The surface that this nanobody covered on the antibiotic biosynthesis monooxygenase from Leptospira had two main parts. One was a helical stretch in which charged side chains lay beside a methionine and a valine. The other ran from a histidine-bearing loop into a strand whose backbone was available for hydrogen bonding.

Target sequence: MFQNENENKDVPSELIVEWAPFTLSEGKDENLLLNASTVLQSDFLSKQEGFIRRELLKGPDNRWVDLVYWKNKEAAEKAMENASVSSACSQYFNLMTEADHNNPGEGVSLFTAKRIYN

Starting nanobody: QVQLVESGGGLVQAGGSLRLSCAASGSTFRIFSMGWYRQAPGKQRELVAAINSDGKTGYADSVKGRFTISRGNAKNTVYLQMNSLSVEDTAVYYCAALAQTYSEVIGGYIIGMYWGQGTQVTVSS

The predicted pose of the binder on its target:
Amino acid sequence: MFQNENENKDVPSELIVEWAPFTLSEGKDENLLLNASTVLQSDFLSKQEGFIRRELLKGPDNRWVDLVYWKNKEAAEKAMENASVSSACSQYFNLMTEADHNNPGEGVSLFTAKRIYN
Amino acid sequence: QVQLVESGGGLVQAGGSLRLSCAASGSTFRIFSMGWYRQAPGKQRELVAAINSDGKTGYADSVKGRFTISRGNAKNTVYLQMNSLSVEDTAVYYCAALAQTYSEVIGGYIIGMYWGQGTQVTVSS
Repeated sequence: MFQNENENKDVPSELIVEWAPFTLSEGKDENLLLNASTVLQSDFLSKQEGFIRRELLKGPDNRWVDLVYWKNKEAAEKAMENASVSSACSQYFNLMTEADHNNPGEGVSLFTAKRIYN
Repeated sequence: QVQLVESGGGLVQAGGSLRLSCAASGSTFRIFSMGWYRQAPGKQRELVAAINSDGKTGYADSVKGRFTISRGNAKNTVYLQMNSLSVEDTAVYYCAALAQTYSEVIGGYIIGMYWGQGTQVTVSS
């Protein structure tokens, strides 16, 4: 296992915002998604180390965004590794159309939060 | 762009075994996991088995104890050993990878699921 981050240990850990856009597949109703989202929250996300907050956002044309707040980058990345072996996550993802990774606004991005205003 | 190539499917008698393999190629920054999903006619695609970069595994309840996912010597290769097969295991099996890749369109890294074309497994009674 390689450890390359030691040169940058004086940089403080920063809040990470996961931006996960998706389209709900044709023929799947919104209530099916909302129910699967609740199961995902209770069975997976709430148990992940470093999970802070999640918002499921509905946009136009059956487009949605999961917005997930993580304590730091390591927590977000570990959760992605854990999600990849989770049945609850798989069942949730099966409601979505496949992403086209060459299309803007598809795929998951991680952002560092620099300012939060309340 | 990540490309996944599966092999090892085919026709097998109930009680028999098959071994699927999958290799990922193309430009990636990081692979978080690789695994197998399956889809039988008229059913939703379901996770069968996955292995992440720490070597942790996950299995569908219907295959636990019968199927084993493992990594090959190369990091980008996975195998699915399928034992004690039954007709309910008949499906198209898809290799999948969760990977971080660079997007020229976005000008940054994105994380997404990449899929193979699938390989048919048919279990005869």

Numbering is sequential along each chain and follows no antibody scheme. At the start, the binder's first two binding loops, CDR1 and CDR2, met the target between Glu77 and Val85, while CDR3 reached target Met80, His101, Pro104 and Val108. A script chose each round's changes and applied them to the running best. All structures and all gains or losses in binding were computed, and none was checked by experiment.

## Round 1: CDR2 and CDR3

The first changes were N52T+Q100K+I110V+I111T. Binder Asn52 had hydrogen-bonded to the backbone of target Glu81, Gln100 had no steady partner, and Ile110 lay against target His101. Binder Ile111 touched target Met80 and Leu110 and paired its backbone with that of Val108.

Predicted affinity was higher, and this design became the running best. Binder Thr52 rested on target Glu81 and Val85, Val110 met target Gly107, and Thr111 kept the backbone pairing and the contact with target Met80. Binder Lys100 formed a salt bridge with target Glu77, despite the target's positive Lys73 nearby. That bridge may have helped, but no change was tested alone.

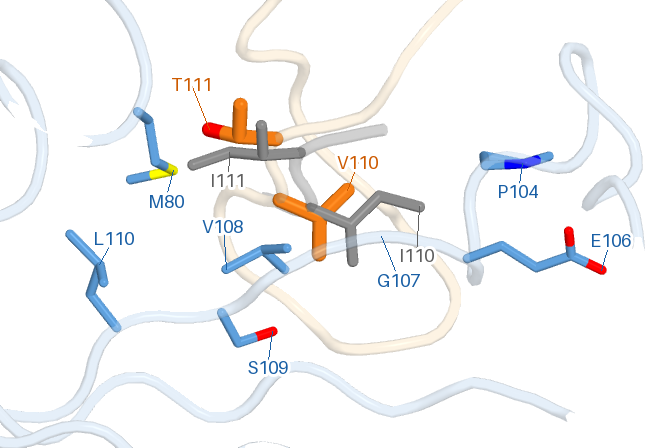
Binder changes I111T+I110V, with old side chains gray and new ones orange, beside target residues in blue, including Met80, Gly107 and Val108. In every panel, a dashed line is a polar contact in that particular model; the text follows the consensus of the predictions, so the two can differ.

## Round 2: Position 111

T111D replaced the binder threonine that touched target Met80 and paired with Val108. The modelled interaction became much weaker. Aspartate kept both contacts, so the likely cost was stripping water from a charged group beside a nonpolar methionine.

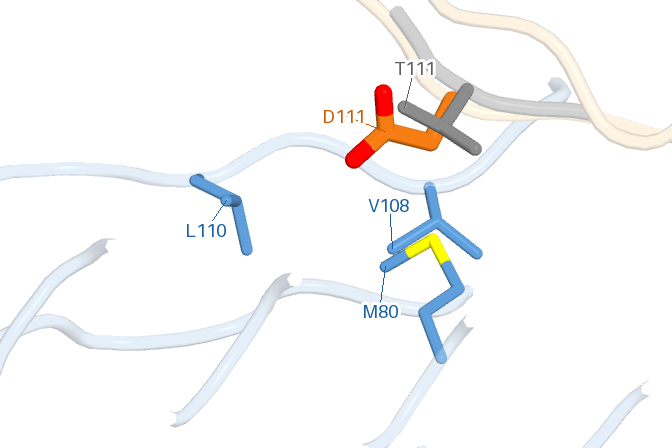
T111D beside target Met80, Val108 and Leu110.

## Round 3: Two arginines

S33R+Y114R altered binder Ser33, which hydrogen-bonded to target Ser84, and Tyr114, which leaned on target His101. Predicted affinity was far lower, and the nanobody could not be placed reliably. A long, charged side chain may have fitted poorly at either site.

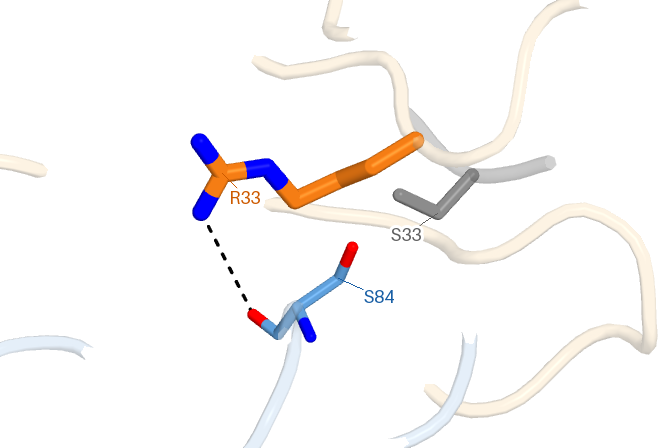
S33R with target Ser84.

## Round 4: Positions 52 and 113

Before T52Q+M113H, binder Thr52 touched target Glu81 and Val85, and Met113 made a backbone hydrogen bond to target His101. The pair gave a much weaker modelled interaction. Binder Gln52 kept its neighbours and added a hydrogen bond to target Asn82, while His113 lay against target Phe93 without the old backbone bond. Losing that link to the loop was a plausible cause, although the changes were not separated.

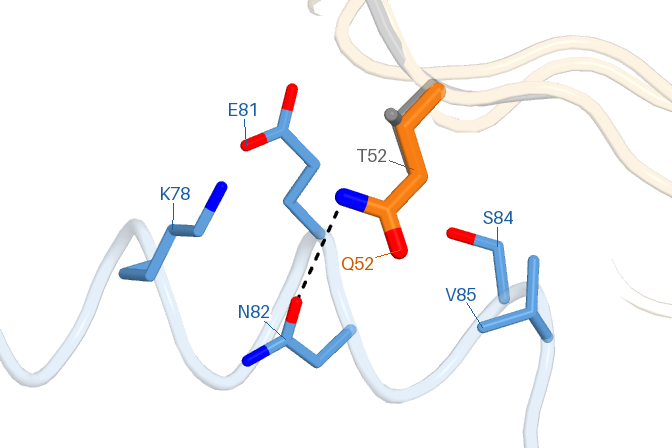
T52Q near target Glu81, Asn82 and Val85.

## Round 5: CDR1 and CDR3

Next came T28S+I31L+K100A+Y109D. Binder Thr28 and Ile31 had no lasting target contacts, Lys100 bridged to target Glu77, and Tyr109 grazed target Val108 and Ser109. Predicted affinity fell sharply, and no dependable binding arrangement emerged. Alanine could not have kept the salt bridge, but any of the four changes might have contributed.

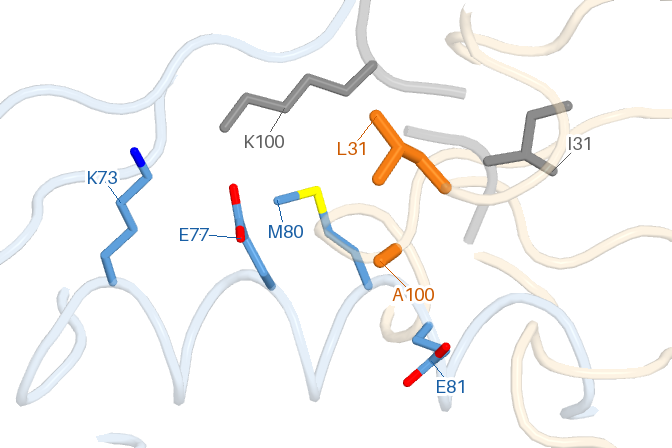
I31L+K100A laid onto the earlier design's pose, near target Lys73, Glu77, Met80 and Glu81.

## Round 6: Position 109

Y109D alone replaced the binder tyrosine that brushed target Val108 and Ser109. The modelled interaction got far weaker, so this change could by itself produce a large loss like that of round 5. Binder Asp109 found no steady partner, and Met113 lost its bond to target His101. Perhaps the tyrosine had supported the shape of CDR3, a role that needs little direct contact.

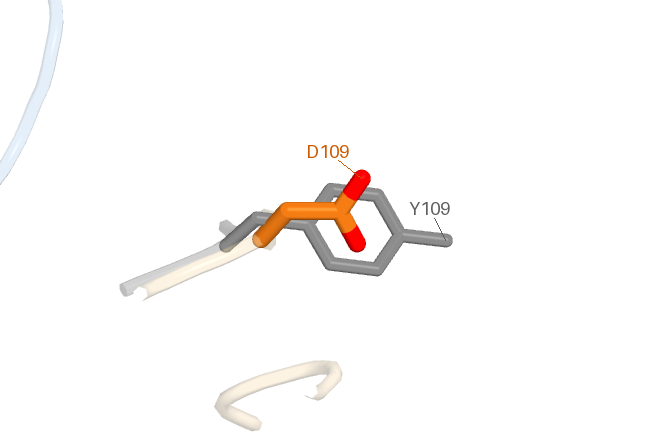
Y109D, with no target residue close enough to be drawn.

## Round 7: Along CDR3

The changes were L98Q+K100Y+I106Y+V110L. Binder Leu98 had touched target Met80 and Ser84, while binder Lys100, Ile106 and Val110 met target Glu77, Gly105 and Gly107, respectively.

The result was a much lower predicted affinity, despite added contacts from CDR1 and CDR2. Binder Gln98 and Tyr106 only skimmed the surface, Tyr100 lay on target Glu77 and Met80, and Leu110 reached target Pro104. Looser nonpolar packing at position 98 and the missing salt bridge were both possible reasons.

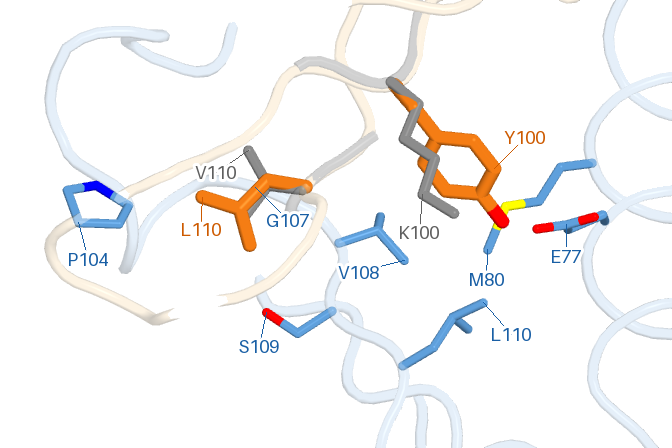
V110L+K100Y near target Glu77, Met80, Pro104 and Gly107.

## Round 8: CDR2 and CDR3 again

In A50R+I106Y+T111F+Y114H, the outgoing binder residues had contacted target Val85, Gly105, Met80 with Val108, and His101, in that order. The modelled interaction weakened.

Binder Arg50 met target Ser84, Tyr106 made only glancing contact, and His114 stayed on target His101. Binder Phe111 spread over target Glu77, Met80, Val108 and Leu110. However, the nanobody shifted, and its Arg45 lost a backbone hydrogen bond to target Asn94. The added bulk may have gained local packing at the expense of the overall fit.

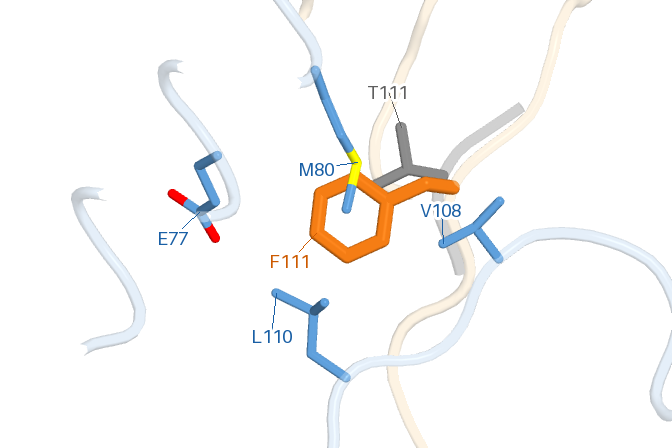
T111F among target Glu77, Met80, Val108 and Leu110.

## Round 9: Two glycines

G58A+G112Y gave side chains to binder Gly58, which just reached target Val85, and Gly112, which had no steady contact. Predicted affinity rose, and both changes entered the running best.

Binder Ala58 settled against target Val85. Binder Tyr112 lay across target Ala99, His101 and Gly107 and hydrogen-bonded to the backbone of Asn103. Tyrosine offers a broad ring and a polar tip, which probably suited this loop, though alanine may have shared the credit. Elsewhere, contacts were both gained and lost, with binder Arg45 releasing target Asn94.

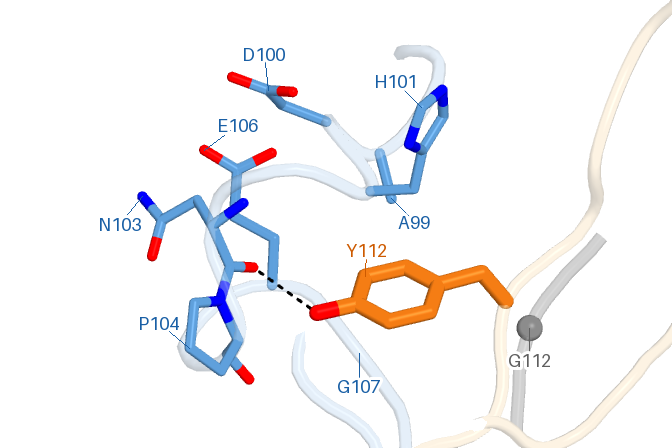
G112Y beside target Ala99, His101, Asn103 and Gly107.

## Round 10: Three rings and a valine

A50F+T52H+K100V+S103Y followed. Binder Ala50 had lightly touched target Ser84 and Val85, and Thr52 sat on target Glu81 and Val85. Binder Lys100 paired with target Glu77, and Ser103 grazed target Pro104.

The modelled interaction was far weaker. Binder Phe50 pressed on target Ser84 and Val85, and Tyr103 bonded to the backbone of target His101, but His52 lost target Val85 and Val100 had no steady partner. The lost salt bridge or crowding along the helix could have outweighed the gains.

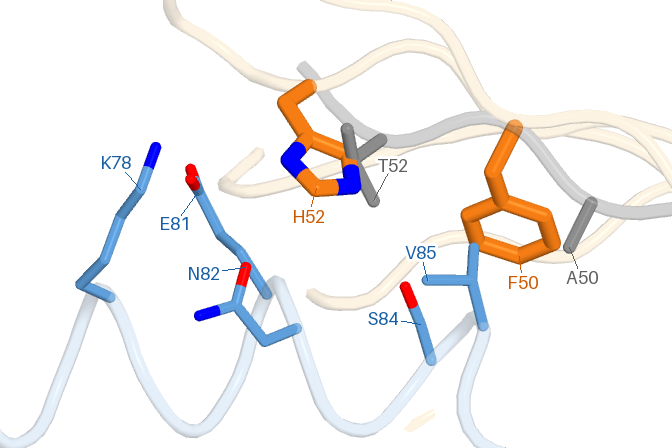
T52H+A50F facing target Glu81, Ser84 and Val85.

## Round 11: Position 33

S33G removed the binder side chain that hydrogen-bonded to target Ser84. Predicted affinity was higher, and Gly33 was carried forward. Glycine scarcely reached the serine, and binder Thr52 left target Glu81. In exchange, binder Arg30, Arg45 and Leu47 gained contacts with target Glu81, Asn94 and Ser90, respectively. Removing a side chain may have let the whole nanobody seat better.

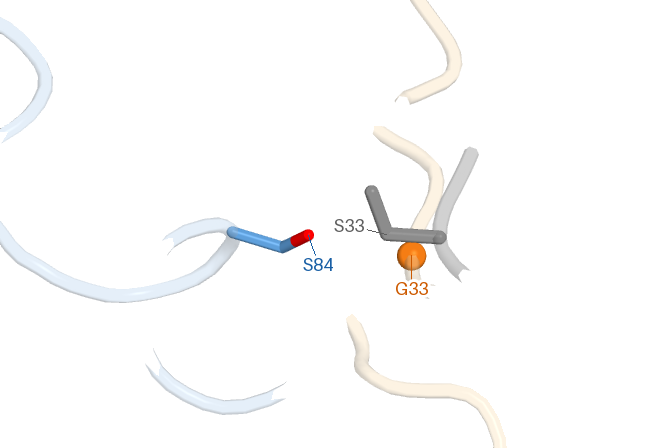
S33G opposite target Ser84.

## Round 12: Position 33 again

G33D put aspartate where binder glycine had brushed target Ser84. The modelled interaction weakened greatly, and the placement of the nanobody became uncertain. Together with the serine and the arginine-containing variant, this suggested little room here for a side chain, particularly a charged one.

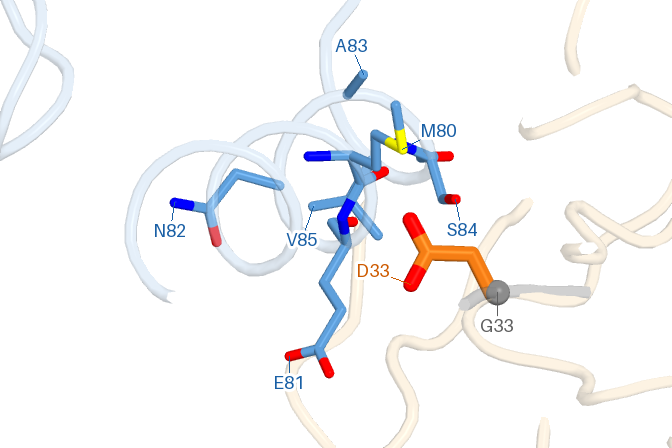
G33D laid onto the earlier design's pose, beside target Met80 through Val85.

## Round 13: Positions 98 and 112

L98H+Y112Q replaced binder Leu98, on target Met80, and Tyr112, which engaged target Ala99, His101, Asn103 and Gly107. Predicted affinity dropped. Binder His98 stayed on target Met80 and added a hydrogen bond to its backbone, but Gln112 retained only target Gly107. Reduced coverage of the loop was a likely, though unisolated, cause.

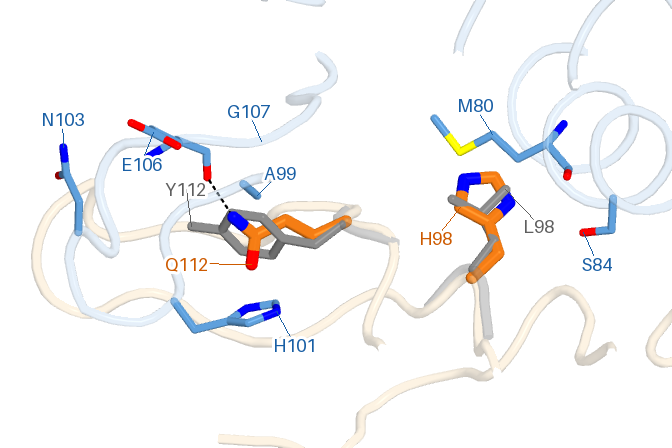
Y112Q+L98H near target Met80, Ala99, His101 and Gly107.

## Round 14: Positions 103 and 110

Before S103K+V110W, binder Ser103 skimmed target Pro104 and Val110 rested on target Gly107. The variant had a weaker modelled interaction. Binder Lys103 bonded to the backbone of target His101, and Trp110 bonded to that of target Pro104 while covering Pro104, Gly107 and Ser109. Binder Val105 lost its hold on the proline, but the contacts did not clearly explain the decline.

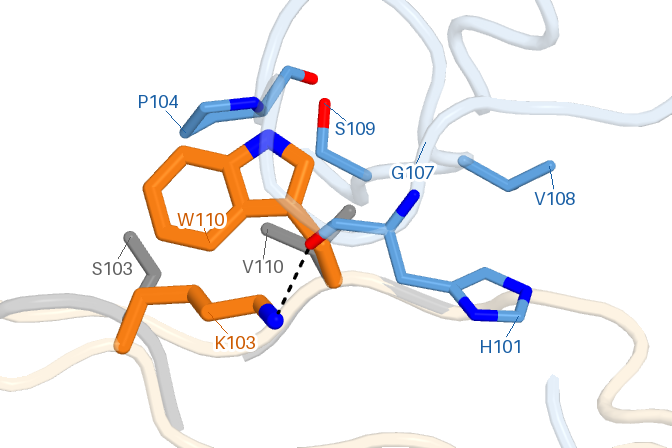
V110W+S103K beside target His101, Pro104, Gly107 and Ser109.

## Round 15: Position 54

D54E lengthened the binder acid that formed a salt bridge with target Lys78 near the negative Glu81. Predicted affinity was essentially unchanged, and the running best kept Asp54. Glutamate preserved both the attraction and the repulsion, which probably explained the tie, while binder Lys56 traded target Asn82 for Val85.

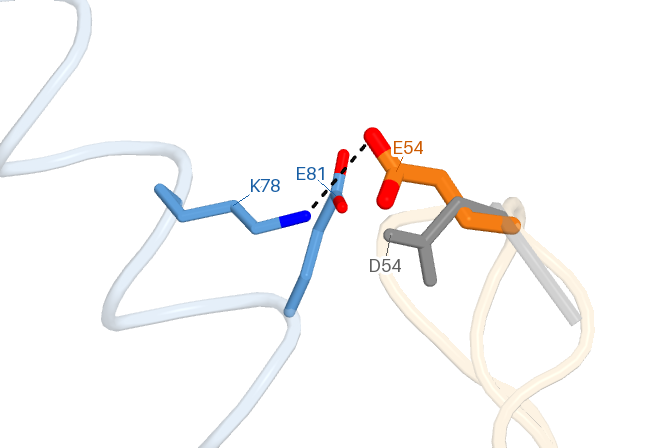
D54E with target Lys78 and Glu81.

## Round 16: Two tyrosines

Y109L+Y112N changed binder Tyr109, in light contact with target Val108 and Ser109, and Tyr112, spread over the target's His101 loop. Predicted affinity came out lower. Binder Leu109 kept the light contacts, Asn112 touched only target His101, and Met113 lost its bond to that histidine. Either change could have loosened the grip on the loop.

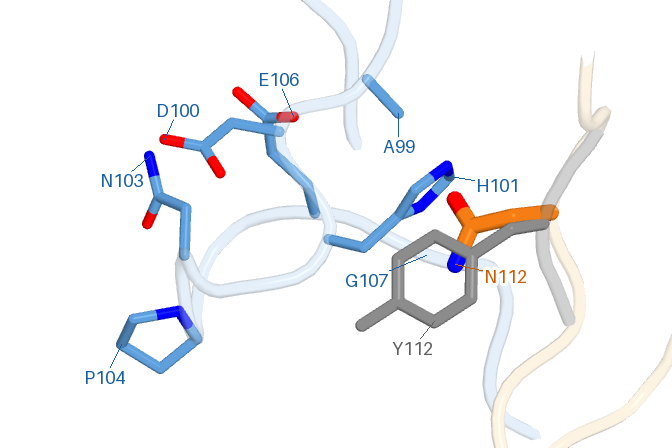
Y112N near target Ala99, His101, Asn103 and Gly107.

## The overall best

The design from round 11 finished best, carrying S33G+N52T+G58A+Q100K+I110V+I111T+G112Y. Its predicted affinity was much higher than that of the starting nanobody, and its interface was modelled with confidence.

Final sequence: QVQLVESGGGLVQAGGSLRLSCAASGSTFRIFGMGWYRQAPGKQRELVAAITSDGKTAYADSVKGRFTISRGNAKNTVYLQMNSLSVEDTAVYYCAALAKTYSEVIGGYVTYMYWGQGTQVTVSS

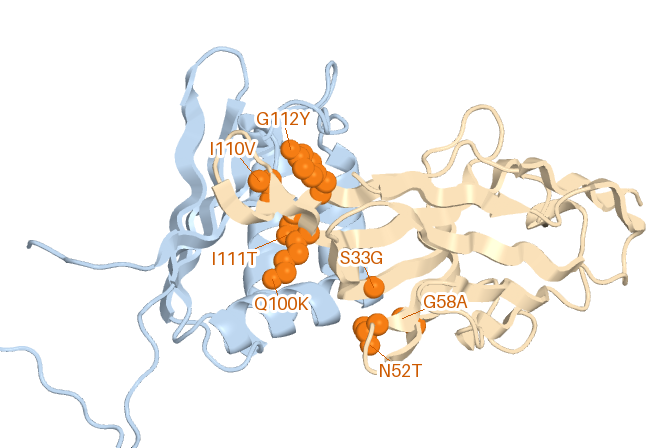
The whole final complex, with the target pale blue, the binder pale orange and side chains that differ from the start as orange spheres.

## What the predictions favored

Along the target's helical stretch, the predictions favored compact binder residues and complementary charges. Glycine at binder position 33 had the most direct support. Binder Ala50, Thr52 and Ala58 surrounded target Val85, while Phe32 and Leu98 supplied nonpolar cover for target Met80. Binder Arg30 and Lys100 met the target's glutamates, and either acid at position 54 served target Lys78.

Along the loop and strand, they favored an uncharged binder residue at 111 pairing with target Val108, tyrosine at 112 spanning the loop, and an intact backbone bond from Met113 to target His101. Binder Tyr109 appeared worth keeping despite its slight contact.

The clearest thing to avoid was aspartate at binder position 33, 109 or 111, each of which alone greatly lowered predicted affinity. Larger residues at 50 and 52, and removal of Lys100 or Tyr112, were also disfavored, though they were tested only alongside other changes.